# Substitutions in a nanobody against dihydrofolate reductase

Target, a dihydrofolate reductase from a marine sediment metagenome: MIVAVDHTGGYANGVTIPWSFEADLKHFKKVTAGNACIMGRKTYDDIANKRREQKPNFRVLLPYRTSYVISKSITEAQGAEVFPNVSAVLETLPNNNQEIYLLGGSRMWIQYLNRAKQIWMTIVPGKYKTNKKFPIEFMKDYEIVEGHKEETDQGELMFVRYVRKVTYYTIQVLDPTARKHLVEHFKERLIKTDSQGITFVEPQKGELKYVKRFGITKRQGLAIE

Starting nanobody (VHH): QVQLVESGGGSVQAGGSLRLSCAASGYTDTIIDTAWFRQAPGKGDERVAVINTGDGSTNYADSVKGRFTISQDNAKNTVYLQMNSLKPEDTALYYCASFTVDINGGPNLNWGQGTQVTVSS

A model of the two together, with the target as the first chain:
């Protein structure tokens, strides 16, 4: 996830972002370049309107990035591909280590805060009139890994990176048939399969009791290490 | 609003110990977590340790795990970093940072000025 907020925790007023900081735009470009960006319709409209002011016939919404718009009401978006939901985008993305950035807004934040690997947050100077707030309470499930400030002629910006806290569970499954069955069972919760065993996250109710017979090793860690 | 002051830095020989303090003052804001960072000459910043102020949970960089201990004294609004078995590679400017939320839900990231730690071989 990548977001800019003011000192009230606000990120938008209706469909518009009420600020524009060059240092934040440069940071956003640096972090997201070469990667996929997924956004809601309102976020798309704000970016696209600003992009058209400079280049009305743009073919790519965000240069050097692939943009995906979540909407059920439109079929086309200039410089982006339209999908009904985030899961549909994820199914079409190549399996090639490309990062996927969620640009918001509120529904996307709430839906993915327990599944995102990291949050890139910019805190912009001042307090703006905003009616869209970032769900700051989820920061307790994340851990600060980077932070710095930048003085500009527009004020002091703060750049923070948070990474989600996770517990990794590893089981050693020697039987090849049981191993294959468990790998298929974990699906998206599967982290890796190697000589140390099957590593997964987010155990379901009763699941640890079921797999206990394989020996469970657990480790506290971060979603990005 | 929250002000952080580090202390306890200095020079020590390899294998020695130091205890750093991060004293918080002027707080009307809720402190979510406090982290120790270090900046070695010619290197980027490294998050060394973190403590969640509410539940007291901690985490450490692999480079210091087993040697460093972060703790808090809520009565004194102070976070400590106990550094044992110090190595020359631990030489850095150590500073604390706190992520805070004000009464209205407004976020801030507060830094101290830092305290120098120098470890001689």

The site comprised target strands bearing E143, I144, M158 and Y162, together with helical M139 and loop residues H7 and I136. The binder met it with CDR2, CDR3 and several framework side chains. Numbering is sequential along each chain and follows no antibody scheme. All structures and binding outcomes were computed rather than measured.

## 1. F99->W

Binder F99, in CDR3, lay against target I136, M139 and Y162. With tryptophan there, predicted binding was far weaker. The mutant could not be placed reliably on the target, possibly because the double ring was too large for this hydrophobic patch.

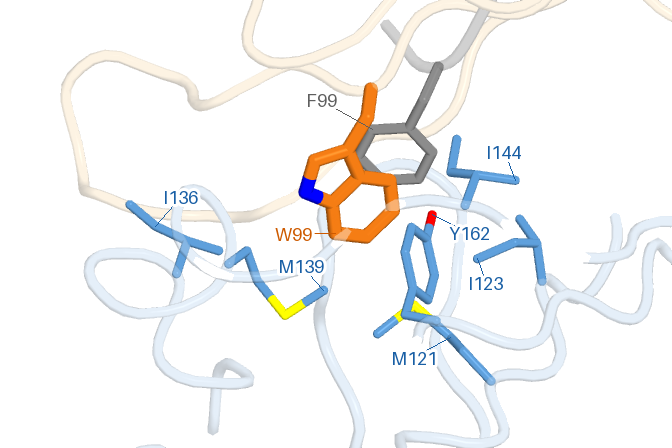
F99->W near target I136, M139 and Y162, with the old side chain in gray, the new one in orange and target residues in blue. Each close-up shows one of several predicted models, with close polar atoms joined by dashes; some don't hold up in repeat predictions, and the text doesn't count them.

## 2. V50->T/N59->W

Both CDR2 residues contacted target E143, with N59 supplying a hydrogen bond. The mutant greatly underperformed the starting design in silico and gave no dependable complex. Disruption around E143 was a plausible cause, although the two substitutions could not be separated.

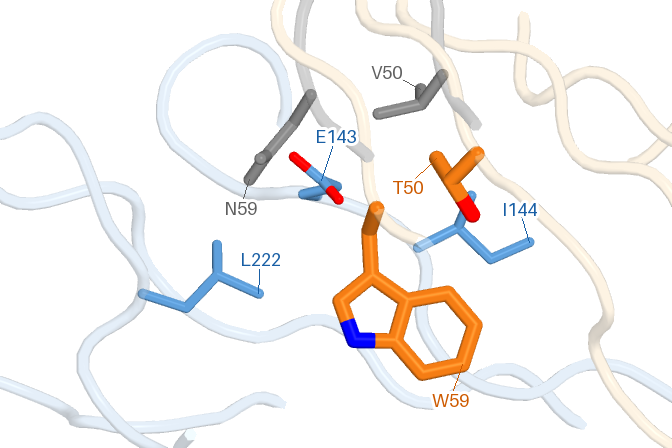
V50->T/N59->W with target E143, I144 and L222.

## 3. D33->L/G105->R

In CDR1, D33 only grazed target Y142, E143, I144 and Y162, while G105 in CDR3 brushed target T8, G9 and I136. Predicted binding was much weaker, and the binding arrangement was uncertain. Leucine may have suited the polar strand backbone poorly, or CDR3 may have needed the flexibility of glycine.

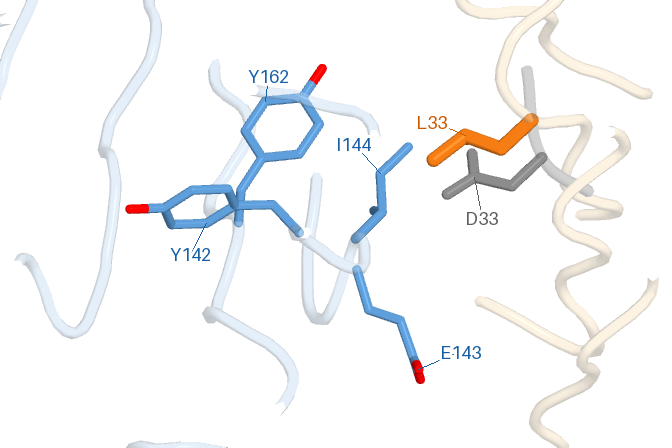
D33->L with target Y142, E143, I144 and Y162.

## 4. I32->W

Binder I32, in CDR1, had no consistent contact with the target. The tryptophan mutant outperformed the starting design in silico and became the best design so far.

W32 rested against target I136, E137, M139 and K140. Its broad ring probably covered surface that isoleucine could not reach. This apparently outweighed the contacts lost between binder F37 and target I144, and between binder F99 and target I136.

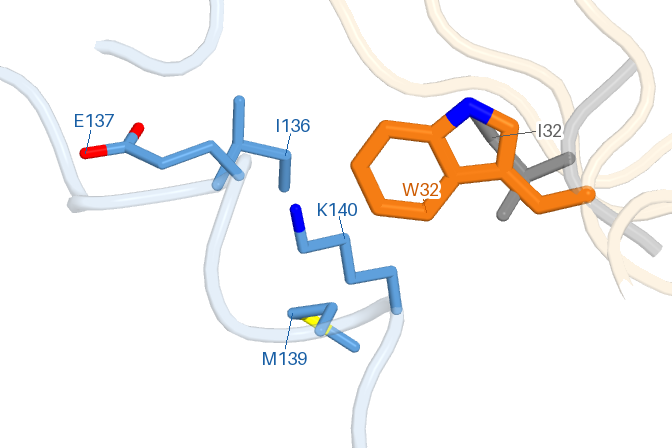
I32->W with target I136, E137, M139 and K140.

## 5. N104->S

N104, in CDR3, made only glancing contact with target T8. Serine left predicted binding essentially unchanged and was not retained. It too merely brushed T8, suggesting that neither polar side chain contributed much.

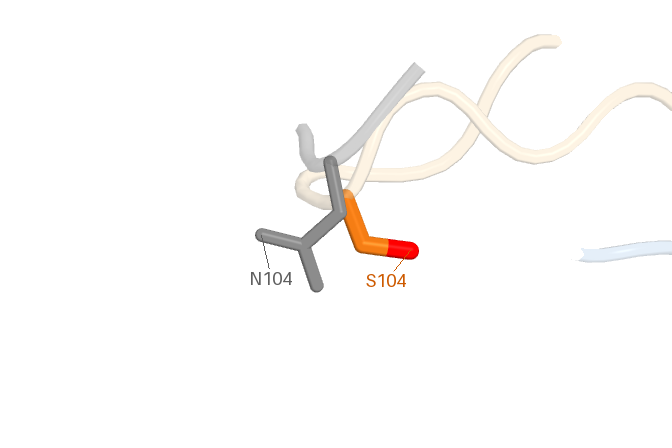
N104->S, with no target residue near enough to be drawn.

## 6. L109->Q

L109, also in CDR3, sat against target V160. Glutamine made predicted binding far weaker than that of the best design so far. No reliable complex emerged, perhaps because a polar amide was costly to bury against this nonpolar surface.

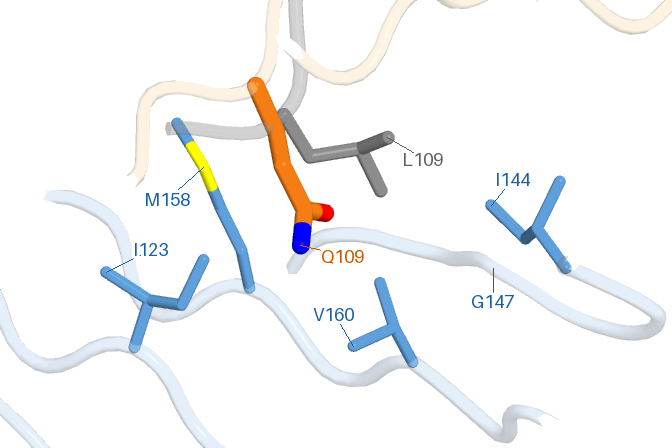
L109->Q laid onto the earlier design's pose, with target I123, I144, M158 and V160.

## 7. D33->Q

In the design carrying W32, binder D33 contacted target I144. Predicted binding was stronger with glutamine, and Q33 joined W32 in the best design so far.

Q33 formed hydrogen bonds to the backbone of target Y142 and I144, and binder F99 regained target I136. Glutamine is longer than aspartate and can donate as well as accept hydrogen bonds, which probably suited the strand. Removing a negative charge near target E143 may also have helped.

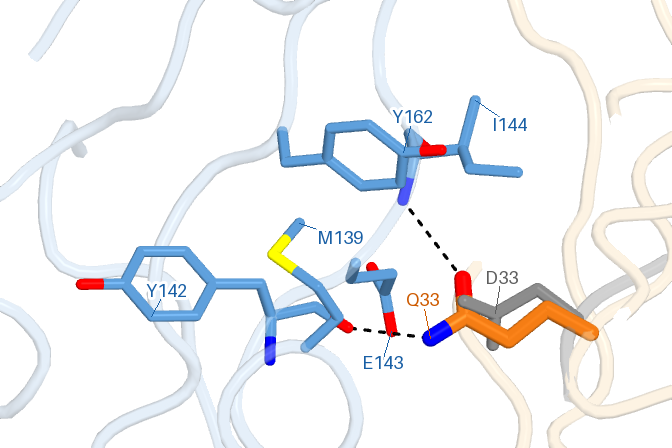
D33->Q with target Y142, E143 and I144.

## 8. F99->I

The ring of binder F99 again touched target I136, M139 and Y162. The isoleucine mutant underperformed in silico.

I99 kept target M139 and Y162 but exchanged I136 for I144. Further along CDR3, P107 and N108 lost their contacts with target H7, including a hydrogen bond from the P107 backbone. The aromatic ring may therefore have helped position the loop.

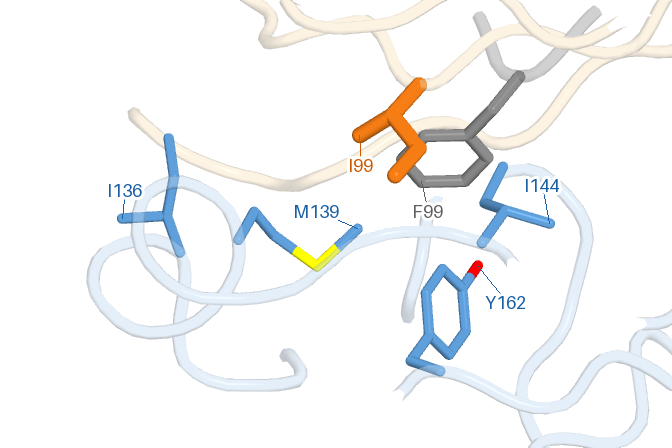
F99->I with target I136, M139, I144 and Y162.

## 9. L109->W

Tryptophan replaced binder L109, which contacted target V160. The mutant performed about as well in silico as the best design so far and was not carried forward.

W109 touched target I144, V160 and Y162 and hydrogen-bonded to Y162. Binder N52 gained a hydrogen bond to target E143, and binder D55 a salt bridge to target K165. However, binder F99 lost target Y162 and binder W111 lost target H148, so gains and losses may have cancelled.

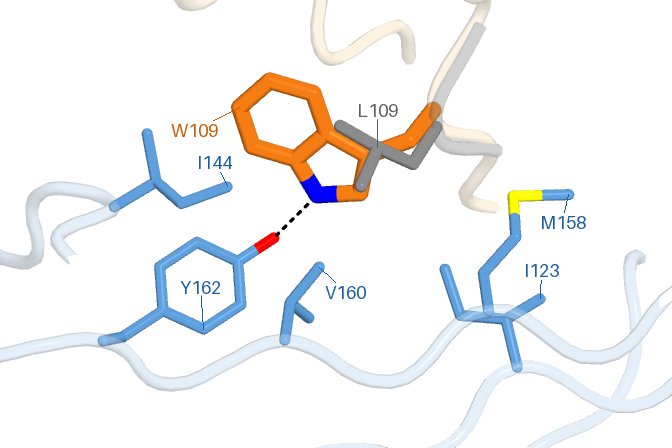
L109->W with target I144, V160 and Y162.

## 10. N59->Y

Binder N59 lay against target E143 and hydrogen-bonded to it. With tyrosine in its place, predicted binding was far weaker.

Y59 scarcely reached E143, and binder W111 lost contact with target H148. The short amide probably offered a hydrogen-bonding geometry that a bulky ring could not reproduce, consistent with the earlier mutant containing N59->W.

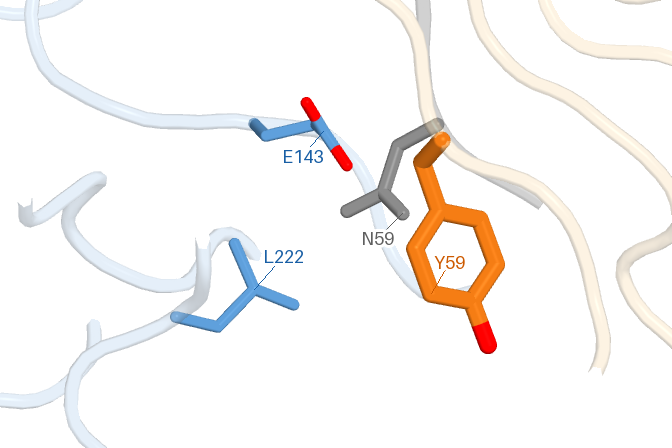
N59->Y with target E143 and L222.

## 11. N108->G

N108, in CDR3, rested against target H7. Removing its side chain gave weaker predicted binding.

G108 only skimmed target I123. Binder P107 lost both its packing and its backbone hydrogen bond with target H7, and binder N59 lost packing against target E143. Glycine may have loosened the loop as well as removing a direct contact.

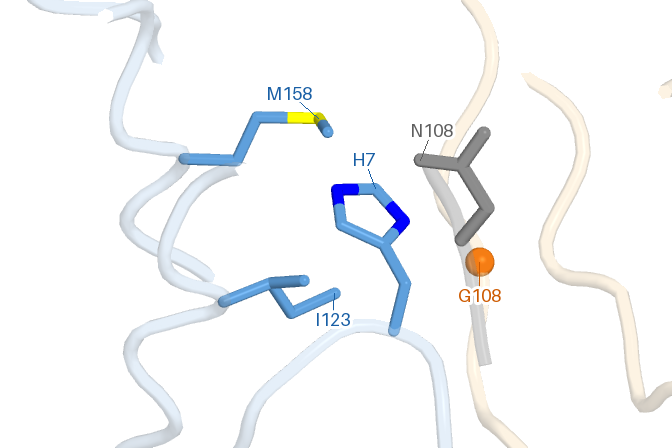
N108->G with target H7, I123 and M158.

## 12. F99->Y/L109->Y

Binder F99 contacted target I136, M139 and Y162, and binder L109 contacted target V160. The double mutant outperformed the best design so far in silico, and both tyrosines were carried forward.

The binder shifted on the target. Y99 kept target I136 and M139, while Y109 lay against target V5, G9, M121 and I123 and hydrogen-bonded through its backbone to target H7. Binder Q33 gained contact with target E143, and binder F37 with target G147 and M158. Binder P107 left target H7, and binder W32 left target E137. The new seating of Y109 offered a likely explanation, but neither substitution was tested alone.

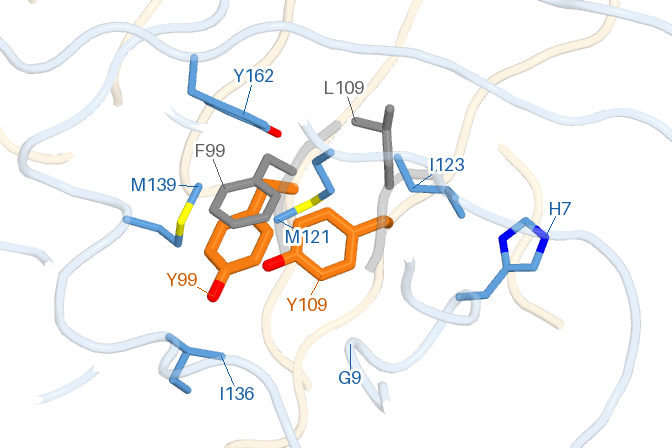
F99->Y/L109->Y with the old binder laid onto the new pose, near target H7, M121, I123, I136 and M139.

## 13. P107->F/Y109->S

Binder P107 now touched target I136, while Y109 covered the target patch of V5, G9, M121 and I123 and bonded to H7. Predicted binding was weaker after the two substitutions.

F107 contacted target T8, G9 and I136. S109 preserved the backbone hydrogen bonds to H7 but none of the ring's packing. Binder Y99 gained target I144, and binder N52 lost its hydrogen bond to target E143. The missing tyrosine ring was a plausible cause, though removing proline could also have altered the loop.

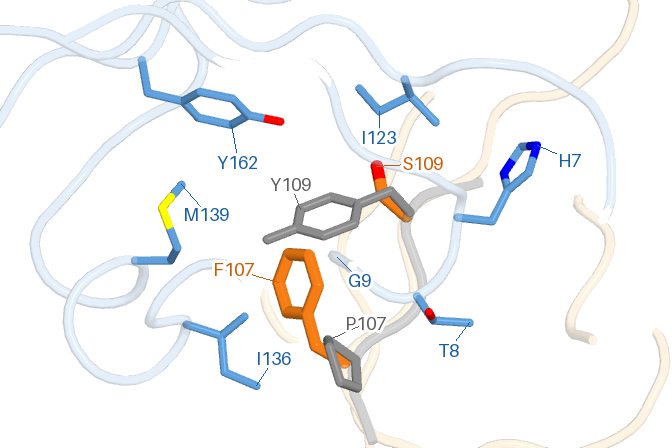
P107->F/Y109->S with target H7, T8, G9, I123 and I136.

## 14. V50->A/N110->T

V50 in CDR2 sat against target E143 and I144, whereas N110 in CDR3 hardly touched target H7. This mutant underperformed by a wide margin in silico, and its position on the target was unresolved. Lost valine packing may have been responsible, but an effect of threonine could not be excluded.

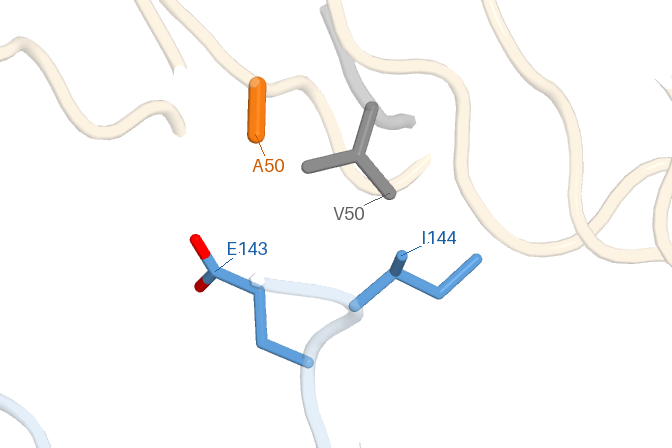
V50->A with target E143 and I144.

## 15. A35->F/Y99->F

A35 in CDR1 contacted target I144, and binder Y99 contacted target I136 and M139. Predicted binding was much weaker, with no trustworthy model of the complex. Earlier designs had accommodated F99, so crowding at position 35 seemed the likelier cause, although the tyrosine hydroxyl might have mattered after the shift.

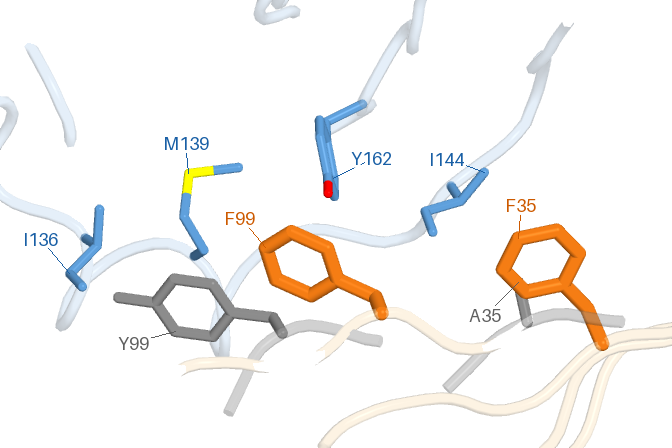
A35->F/Y99->F with target I136, M139, I144 and Y162.

## 16. W32->I

By this stage, binder W32 made only marginal contact with target I136. Restoring isoleucine made predicted binding far weaker. I32 found no lasting partner on the target, and the contacts did not explain so large an effect.

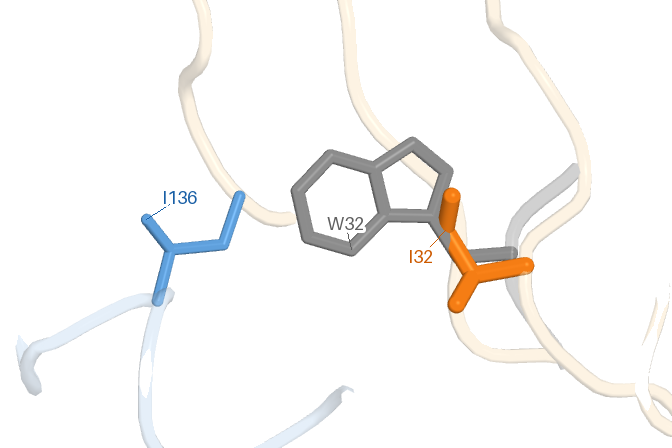
W32->I with target I136.

## The final design and what the target favors

The best design overall carried I32->W/D33->Q/F99->Y/L109->Y. It far outperformed the starting nanobody in silico, and its interface was predicted with confidence.

Final sequence: QVQLVESGGGSVQAGGSLRLSCAASGYTDTIWQTAWFRQAPGKGDERVAVINTGDGSTNYADSVKGRFTISQDNAKNTVYLQMNSLKPEDTALYYCASYTVDINGGPNYNWGQGTQVTVSS

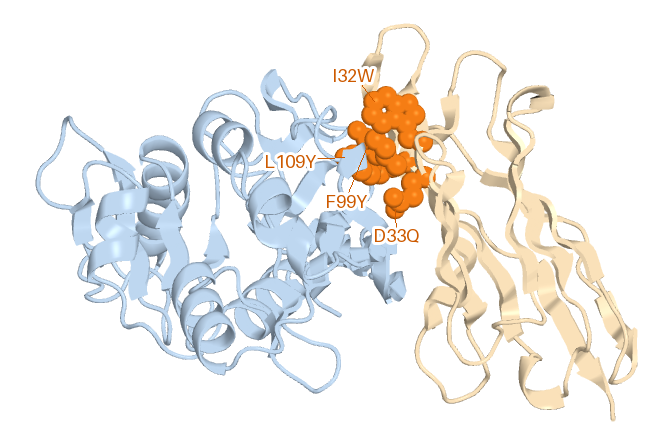
The whole final complex, with the target in pale blue, the binder in pale orange and side chains that differ from the start as orange spheres.

On the target's hydrophobic surface, the predictions favored single aromatic rings in CDR3: Y99 against target I136 and M139, paired with Y109 against target V5, G9, M121 and I123. They also favored keeping the CDR3 backbone hydrogen-bonded to target H7. Framework residues F37, Y95 and W111 extended the interface around target M158, but were never varied.

Along the target strand from Y142 to I144, the predictions favored neutral amides, with binder Q33 bonding to the backbone and binder N59 to target E143. Compact binder residues A35 and V50 fitted against target I144, while binder R47, N52 and D55 added polar contacts nearby. Tryptophan was preferred to isoleucine at binder position 32, even when it made little direct contact.

The predictions argued against tryptophan or isoleucine at binder position 99, glutamine at 109, tyrosine at 59 and glycine at 108. Bulk at 35, replacement of V50 and serine at 109 also appeared unfavorable, though that evidence came only from paired substitutions.